The binder covers a largely helical surface of a eukaryotic cytochrome b5 heme-binding domain-containing protein. This surface includes an alanine-rich helix near the N-terminus, an aromatic patch bordered by aspartate, and loops whose backbone is available for hydrogen bonding.

Target sequence: MTDNLKASAADKLVKTADAVASAPAGDKTELDPPKDTPFTKDELAKYDGKDDKTPIYVGIKGRIYDVSAKRDMYGPGCGYHVFVGKDASRGLGKSSLKPEDAVADYSTLTDEEKKVLDDWEKYFQKRYNIIGRVAE

Starting binder, an 80-residue minibinder with three helices: SEEEKEKEDSFAKKALRGILDLYRALKRGEMPLHMAKFLAKVAKMIAEKFLKKVDNKEMKMVYLISLITLELVKKLEAQQ

In silico complex, binder last:
Amino acid sequence: MTDNLKASAADKLVKTADAVASAPAGDKTELDPPKDTPFTKDELAKYDGKDDKTPIYVGIKGRIYDVSAKRDMYGPGCGYHVFVGKDASRGLGKSSLKPEDAVADYSTLTDEEKKVLDDWEKYFQKRYNIIGRVAE
Amino acid sequence: SEEEKEKEDSFAKKALRGILDLYRALKRGEMPLHMAKFLAKVAKMIAEKFLKKVDNKEMKMVYLISLITLELVKKLEAQQ
Repeated sequence: MTDNLKASAADKLVKTADAVASAPAGDKTELDPPKDTPFTKDELAKYDGKDDKTPIYVGIKGRIYDVSAKRDMYGPGCGYHVFVGKDASRGLGKSSLKPEDAVADYSTLTDEEKKVLDDWEKYFQKRYNIIGRVAE
Repeated sequence: SEEEKEKEDSFAKKALRGILDLYRALKRGEMPLHMAKFLAKVAKMIAEKFLKKVDNKEMKMVYLISLITLELVKKLEAQQ
């Protein structure tokens, strides 16, 4: 079995799509030192990217990440919008888009689901500024 | 309407940029396989729902690239 022809067609499609999209994606930038600014749930909820001037924040294990540079993934109408403006640690651990899973309490996760959540946390820590913490 | 079409085109181009970023991150080994799998499945779902209502070139690309991304994940999982 060879996948070489499919792989070549895939690479060509990606190059074509890249030309159509044409904007630089996800630039590598140095991260700011983490901040410890407290946010209530209500304050965090305001940062949902409702328009181009509204930042997009995601909470993971009580830390708040600024994901505004990835508005194409997290903005209104995008598939991951269920996670914005809140700490949705349970949903990330469960790989779930269900609104009832978009909650901070991840105590009911299995050990495997907690490892998934840890991977999300590490991924965010490498790419997004920590701008505060959820303080209730 | 022309306003609806413009919004649909803008959404589709944003979605295309997003799935391209995902594919590149996966190819560079910068993303855990389970994360890429979840994100690609979401992109596929969005493209399917969109295309049921609106024919759109960019969203067809999102669909195809999401399938390619899922195939790459499957291949990489088999190597573990």

Binder helices 1 and 3 lie against the target's N-terminal helix, around A10, L13, V14, A17 and D18, and helix 1 also reaches target D72 and C78. Binder helix 2 runs from target D119, W120 and Y123 toward G79 and Y80. All structures and binding effects described here come from prediction rather than measurement. Each trial makes a substitution in the running best, initially the starting binder, and is judged against it.

## Trial 1: G18→S

With G18→S in binder helix 1, computed binding goes up. Glycine has no consistent contact with the target, whereas serine hydrogen-bonds to target K70 and D72. Nearby, binder K13 gains packing and a backbone-to-backbone hydrogen bond with target S22, and binder R17 meets target A21, while binder E58 leaves target V20. A small hydroxyl-bearing side chain probably suits this charged spot, though the neighboring changes may contribute. S18 is carried forward.

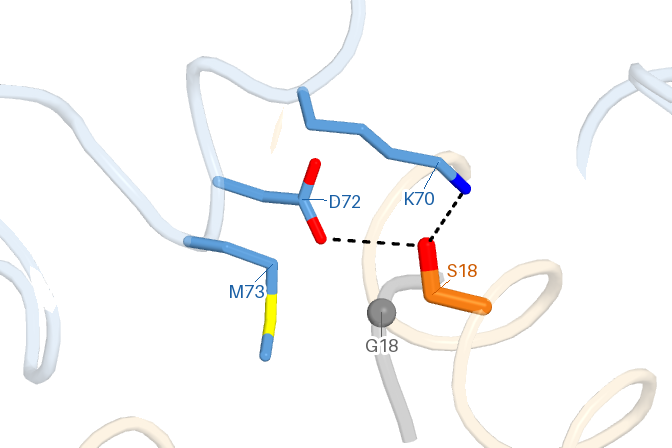
G18→S beside target K70, D72 and M73, with the old side chain in gray, the new one in orange and target residues in blue. Here and below, any dashes link polar atoms that lie close in one sampled model; a bond that most other predictions lack is treated as absent in the text.

## Trial 2: L39→V

Substituting L39→V in helix 2 leaves predicted affinity about the same. Leucine rests against target Y80 and W120, while the shorter valine reaches only W120. Binder S18 also loses its hydrogen bond to target D72, and binder M31 its contact with target Y123. These losses appear to cost little, and the running best keeps L39.

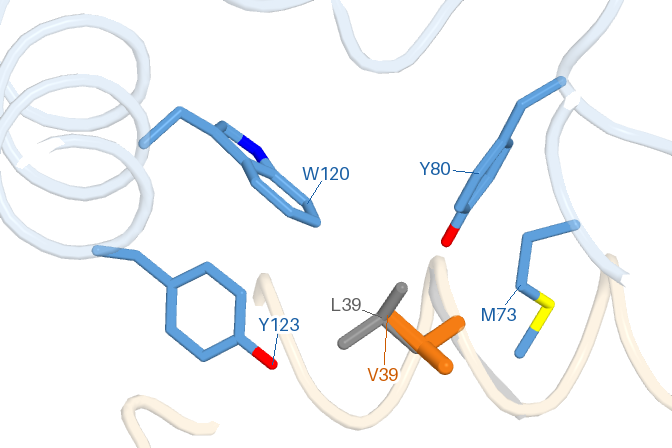
L39→V with target M73, Y80, W120 and Y123.

## Trial 3: R17→Y

The calculation is essentially indifferent to R17→Y in helix 1. Arginine forms a salt bridge with target D18, hydrogen-bonds to the S22 backbone and lies along A21, A23 and P24. Tyrosine covers the same target loop, from A21 to P24, and hydrogen-bonds to D27. One combination of packing and polar bonding seems to replace another. R17 stays.

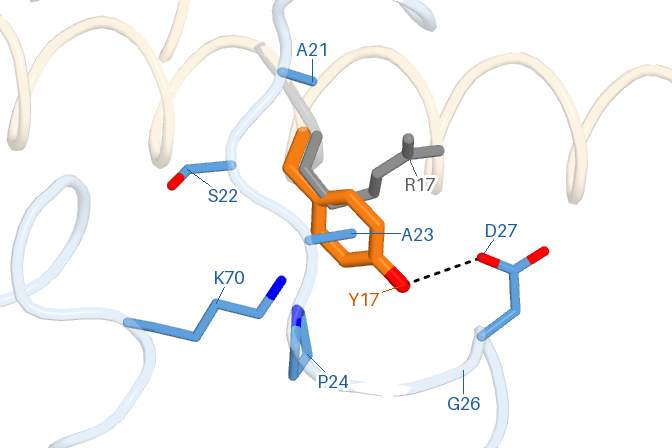
R17→Y with target A21, S22, A23, P24, G26, D27 and K70.

## Trial 4: M35→N

Predicted affinity falls steeply with M35→N in helix 2. Methionine nestles against target D119, W120 and Y123, its flexible nonpolar chain well matched to the aromatic rings. The asparagine variant cannot be placed reliably on the target, so its contacts are unknown. A short, polar amide presumably cannot supply the same packing, and M35 is retained.

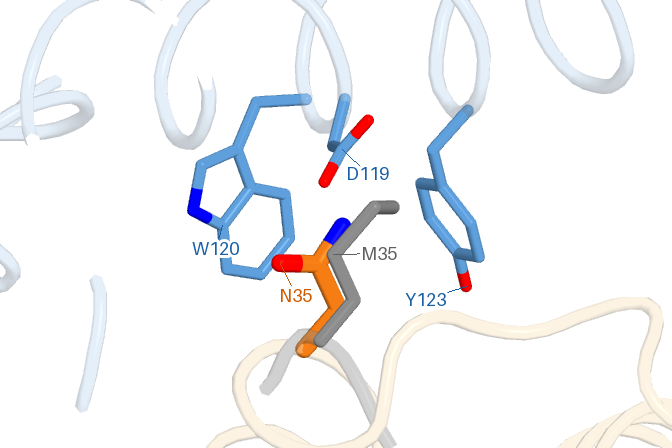
M35→N with target D119, W120 and Y123.

## Trial 5: Y23→D

Y23→D in helix 1 is strongly disfavored by the calculation. Tyrosine leans on target V14, and with aspartate no dependable bound arrangement emerges. The likely cost is exchanging a broad ring for a short, charged group beside a nonpolar side chain. The running best is unchanged.

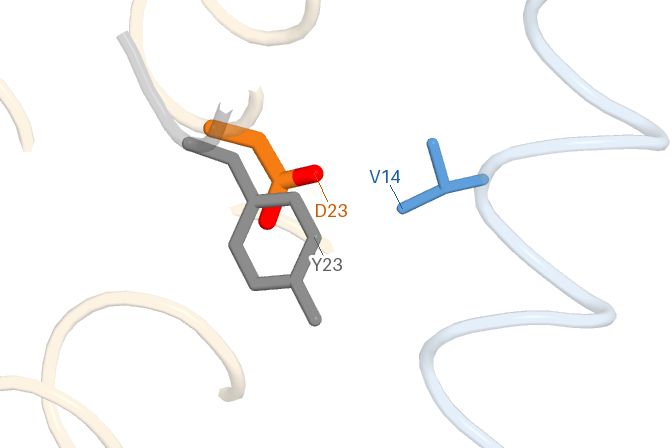
Y23→D beside target V14.

## Trial 6: I68→A

Computed binding goes down sharply with I68→A in helix 3. Isoleucine touches target A10, while the alanine variant's position on the target is uncertain. Because A10 offers only a methyl group, the binder may have to supply the bulk that closes the gap, although an effect on its own helix packing is also possible. I68 is kept.

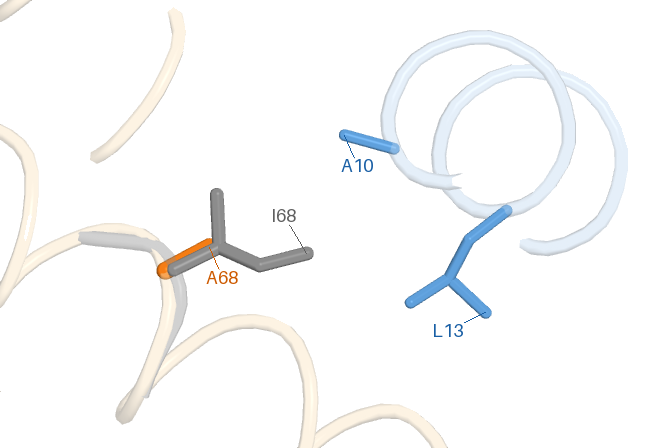
I68→A, with the variant laid onto the earlier design's pose, near target A10 and L13.

## Trial 7: F11→H

F11→H in helix 1 makes little difference to computed binding. Phenylalanine contacts target D72 and C78. Histidine keeps only D72, while binder M45 picks up a contact with target G79. Either the changes offset each other or this contact with C78 matters little. F11 remains.

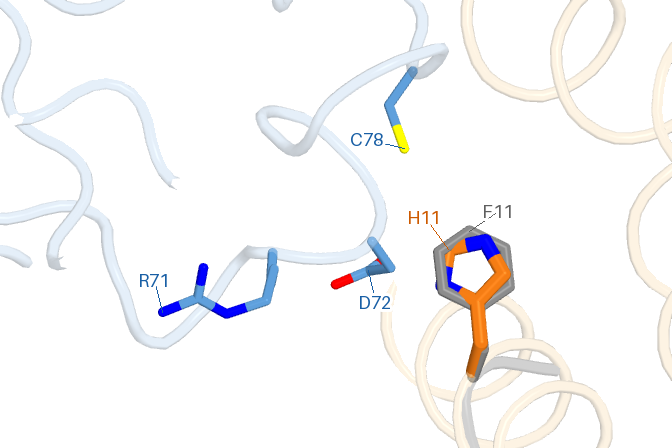
F11→H with target R71, D72 and C78.

## Trial 8: Y23→R

With Y23→R, predicted affinity falls. Arginine only grazes target V14, where the tyrosine ring makes steady contact. Binder K13 loses its packing and backbone hydrogen bond with target S22, and binder R17 leaves target A21, although binder E58 regains target V20. Both charges fare worse than tyrosine here, which suggests that lost nonpolar packing is the shared problem. Y23 stays.

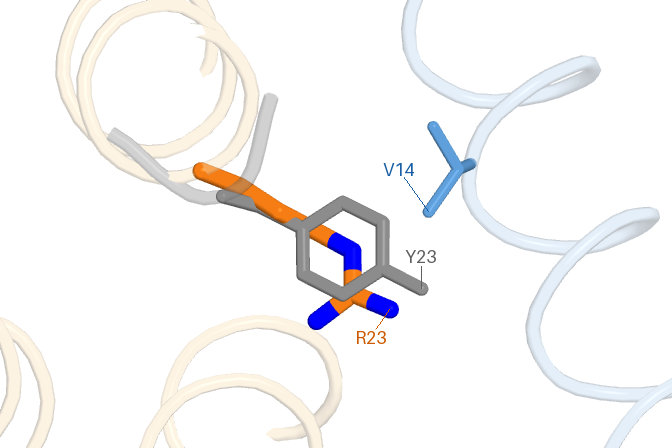
Y23→R beside target V14.

## Trial 9: H34→Y

Predicted affinity holds roughly steady with H34→Y, near the beginning of helix 2. Histidine and tyrosine both sit against target V116 and D119, and both hydrogen-bond to D119. Either ring, each carrying a hydrogen-bond donor, seems able to do this job. The running best keeps H34.

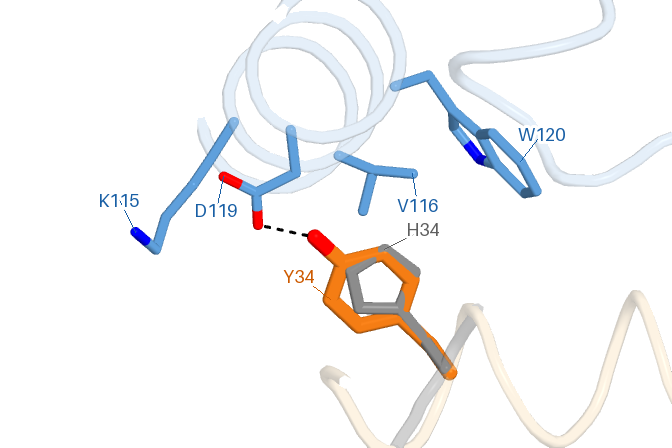
H34→Y with target K115, V116, D119 and W120.

## Trial 10: L39→T

L39→T is neither favored nor disfavored by the calculation. Threonine gives up leucine's packing against target Y80 and W120 and instead hydrogen-bonds to Y80. The polar bond may compensate, though the valine result also suggests that leucine's particular fit contributes little. Threonine is not carried forward.

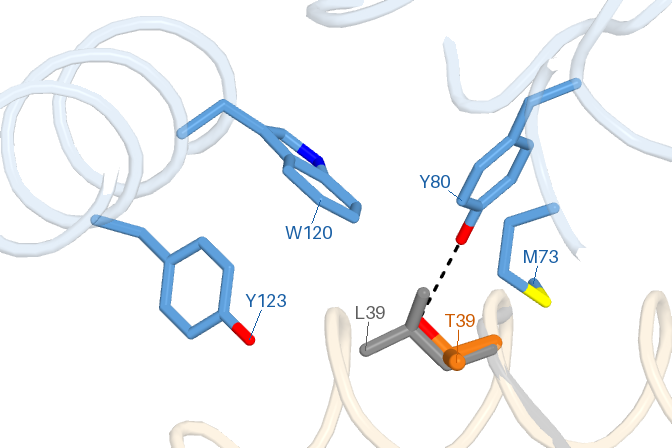
L39→T with target M73, Y80, W120 and Y123.

## Trial 11: R17→L

Computed binding goes down with R17→L. Leucine still touches target A21 and A23, but lacks arginine's contact with P24, salt bridge to D18 and hydrogen bond to the S22 backbone. Binder K13 also lets go of target S22.

Gains elsewhere do not make up the difference: a salt bridge from binder K27 to target D11, a hydrogen bond from the binder L39 backbone to target Y80, and contact between binder I46 and target C78. Taken with the tyrosine result, this suggests that position 17 needs reach and a polar tip. R17 is retained.

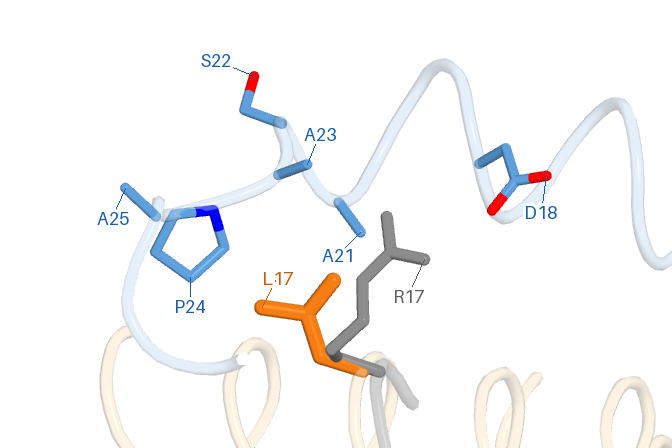
R17→L with target D18, A21, S22, A23, P24 and A25.

## Trial 12: M35→W

The substitution M35→W is heavily disfavored by the calculation. In place of methionine's fit against target D119, W120 and Y123, there is no trustworthy model of the complex. The rigid indole may be too large for the space. Since asparagine also fares badly, the site appears to select for size and shape as well as nonpolar character. M35 stays.

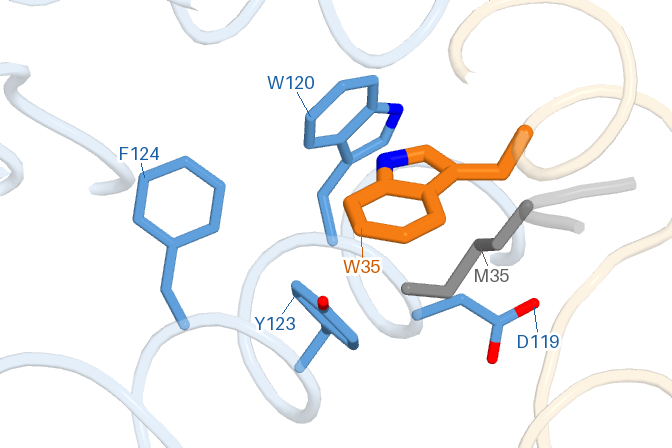
M35→W with target D119, W120, Y123 and F124.

## Trial 13: I46→D

Predicted affinity rises sharply with I46→D in helix 2. Isoleucine only brushes target D72, M73 and G79. Aspartate settles against target C78 and hydrogen-bonds to the G79 backbone, while binder V42 gains contact with target L97. A carboxylate can accept a hydrogen bond from an exposed backbone NH, which isoleucine cannot, and this plausibly anchors the helix to the loop. D46 joins S18 in the running best.

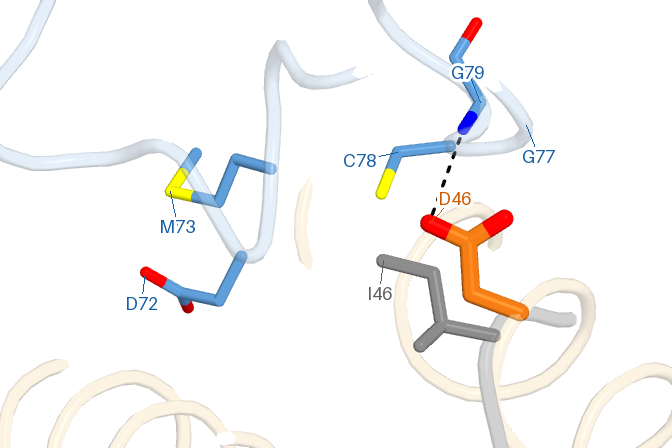
I46→D with target D72, M73, G77, C78 and G79.

## Trial 14: R24→H

R24→H in helix 1 leaves computed binding about level. Arginine lies against target D18 and forms a salt bridge with it. Histidine makes a hydrogen bond to the same aspartate, and binder V42 loses contact with target L97. The salt bridge appears replaceable, but with no predicted gain, R24 remains.

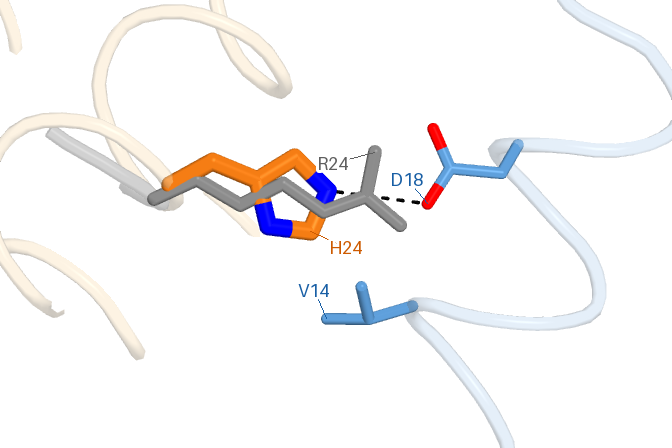
R24→H with target V14 and D18.

## Trial 15: L39→M

L39→M is favored by the calculation. Leucine contacts target Y80 and W120, whereas methionine keeps W120 and trades Y80 for Y123. Its longer, unbranched chain probably follows the aromatic surface to a spot that leucine, valine and threonine do not reach. M39 is carried forward with S18 and D46.

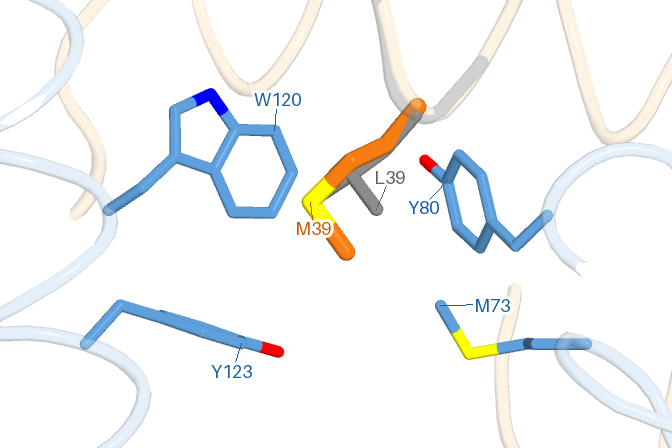
L39→M with target M73, Y80, W120 and Y123.

## Trial 16: R24→N

With R24→N, predicted affinity is essentially unchanged. Asparagine loses arginine's packing and salt bridge with target D18 and makes only glancing contact with target V14. Binder V42 again parts from target L97. As histidine is also tolerated, this salt bridge probably adds little, a common situation when water competes for the charges. The running best keeps R24.

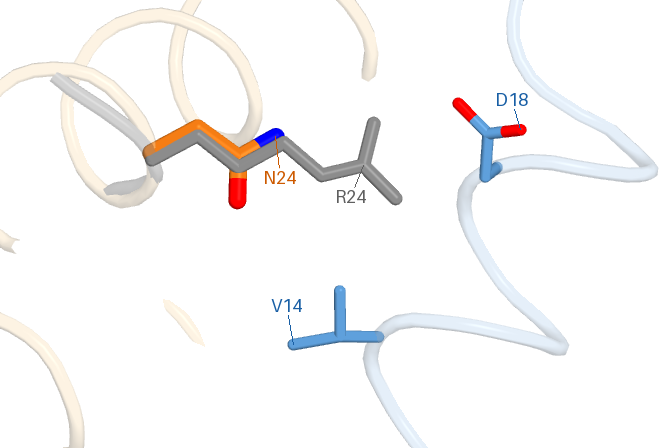
R24→N with target V14 and D18.

## Trial 17: D46→Y

Computed binding goes down when the substitution is D46→Y. Tyrosine preserves the contact with target C78 but not the hydrogen bond to the G79 backbone. Also lost are the hydrogen bonds from binder K49 to the target G77 backbone and from binder S18 to target K70, along with binder M39's contact with target Y123. Neither isoleucine nor tyrosine matches aspartate, so a compact hydrogen-bond acceptor seems more useful here than bulk. D46 is kept.

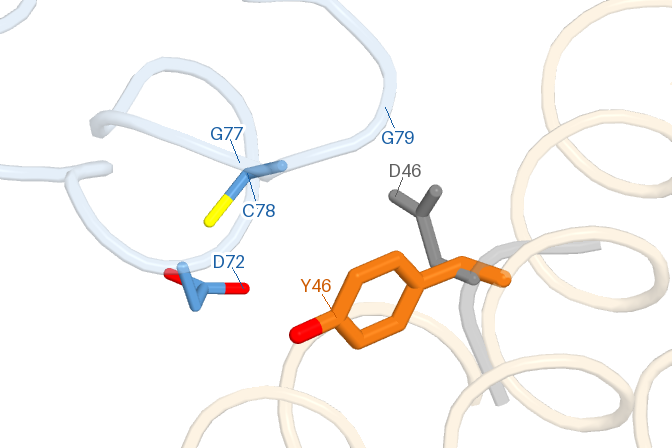
D46→Y with target D72, G77, C78 and G79.

## The overall best design

The best design of the series carries G18→S + L39→M + I46→D. Its predicted affinity is far above that of the starting binder, and its interface is modelled with confidence.

Final sequence: SEEEKEKEDSFAKKALRSILDLYRALKRGEMPLHMAKFMAKVAKMDAEKFLKKVDNKEMKMVYLISLITLELVKKLEAQQ

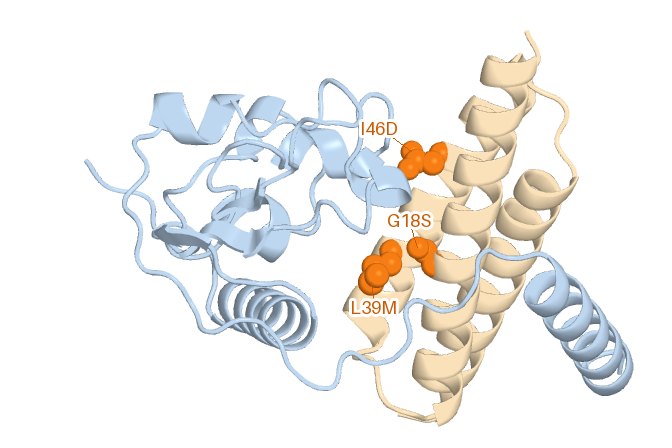
The whole final complex, with the target in pale blue, the binder in pale orange and the side chains that differ from the start as orange spheres.

## What this target wants from a binder

Against target W120 and Y123, the predictions favor flexible, nonpolar side chains, with methionine at binder positions 35 and 39. Position 35 is the more demanding, while at 39 valine and threonine do about as well as leucine. Binder F38 and V42 extend the modelled patch toward target Y80 and L97, though no trial tests them. Along the target's N-terminal helix, the calculation prefers substantial packing groups, namely binder Y23 on target V14 and binder I68 on target A10.

At the target's loops, the predictions favor hydrogen bonding. The largest computed gain comes from binder D46 at the target G79 backbone. Binder position 18 benefits from a small hydroxyl beside target K70 and D72, and binder position 17 suits a long, polar-tipped arginine or tyrosine. There is more freedom at binder positions 11, 24 and 34, where the substitutions tried leave computed binding about level.

The predictions argue against a short polar residue or a bulky ring at binder position 35, a charge at 23, truncation to alanine at 68, leucine at 17, and isoleucine or tyrosine in place of aspartate at 46.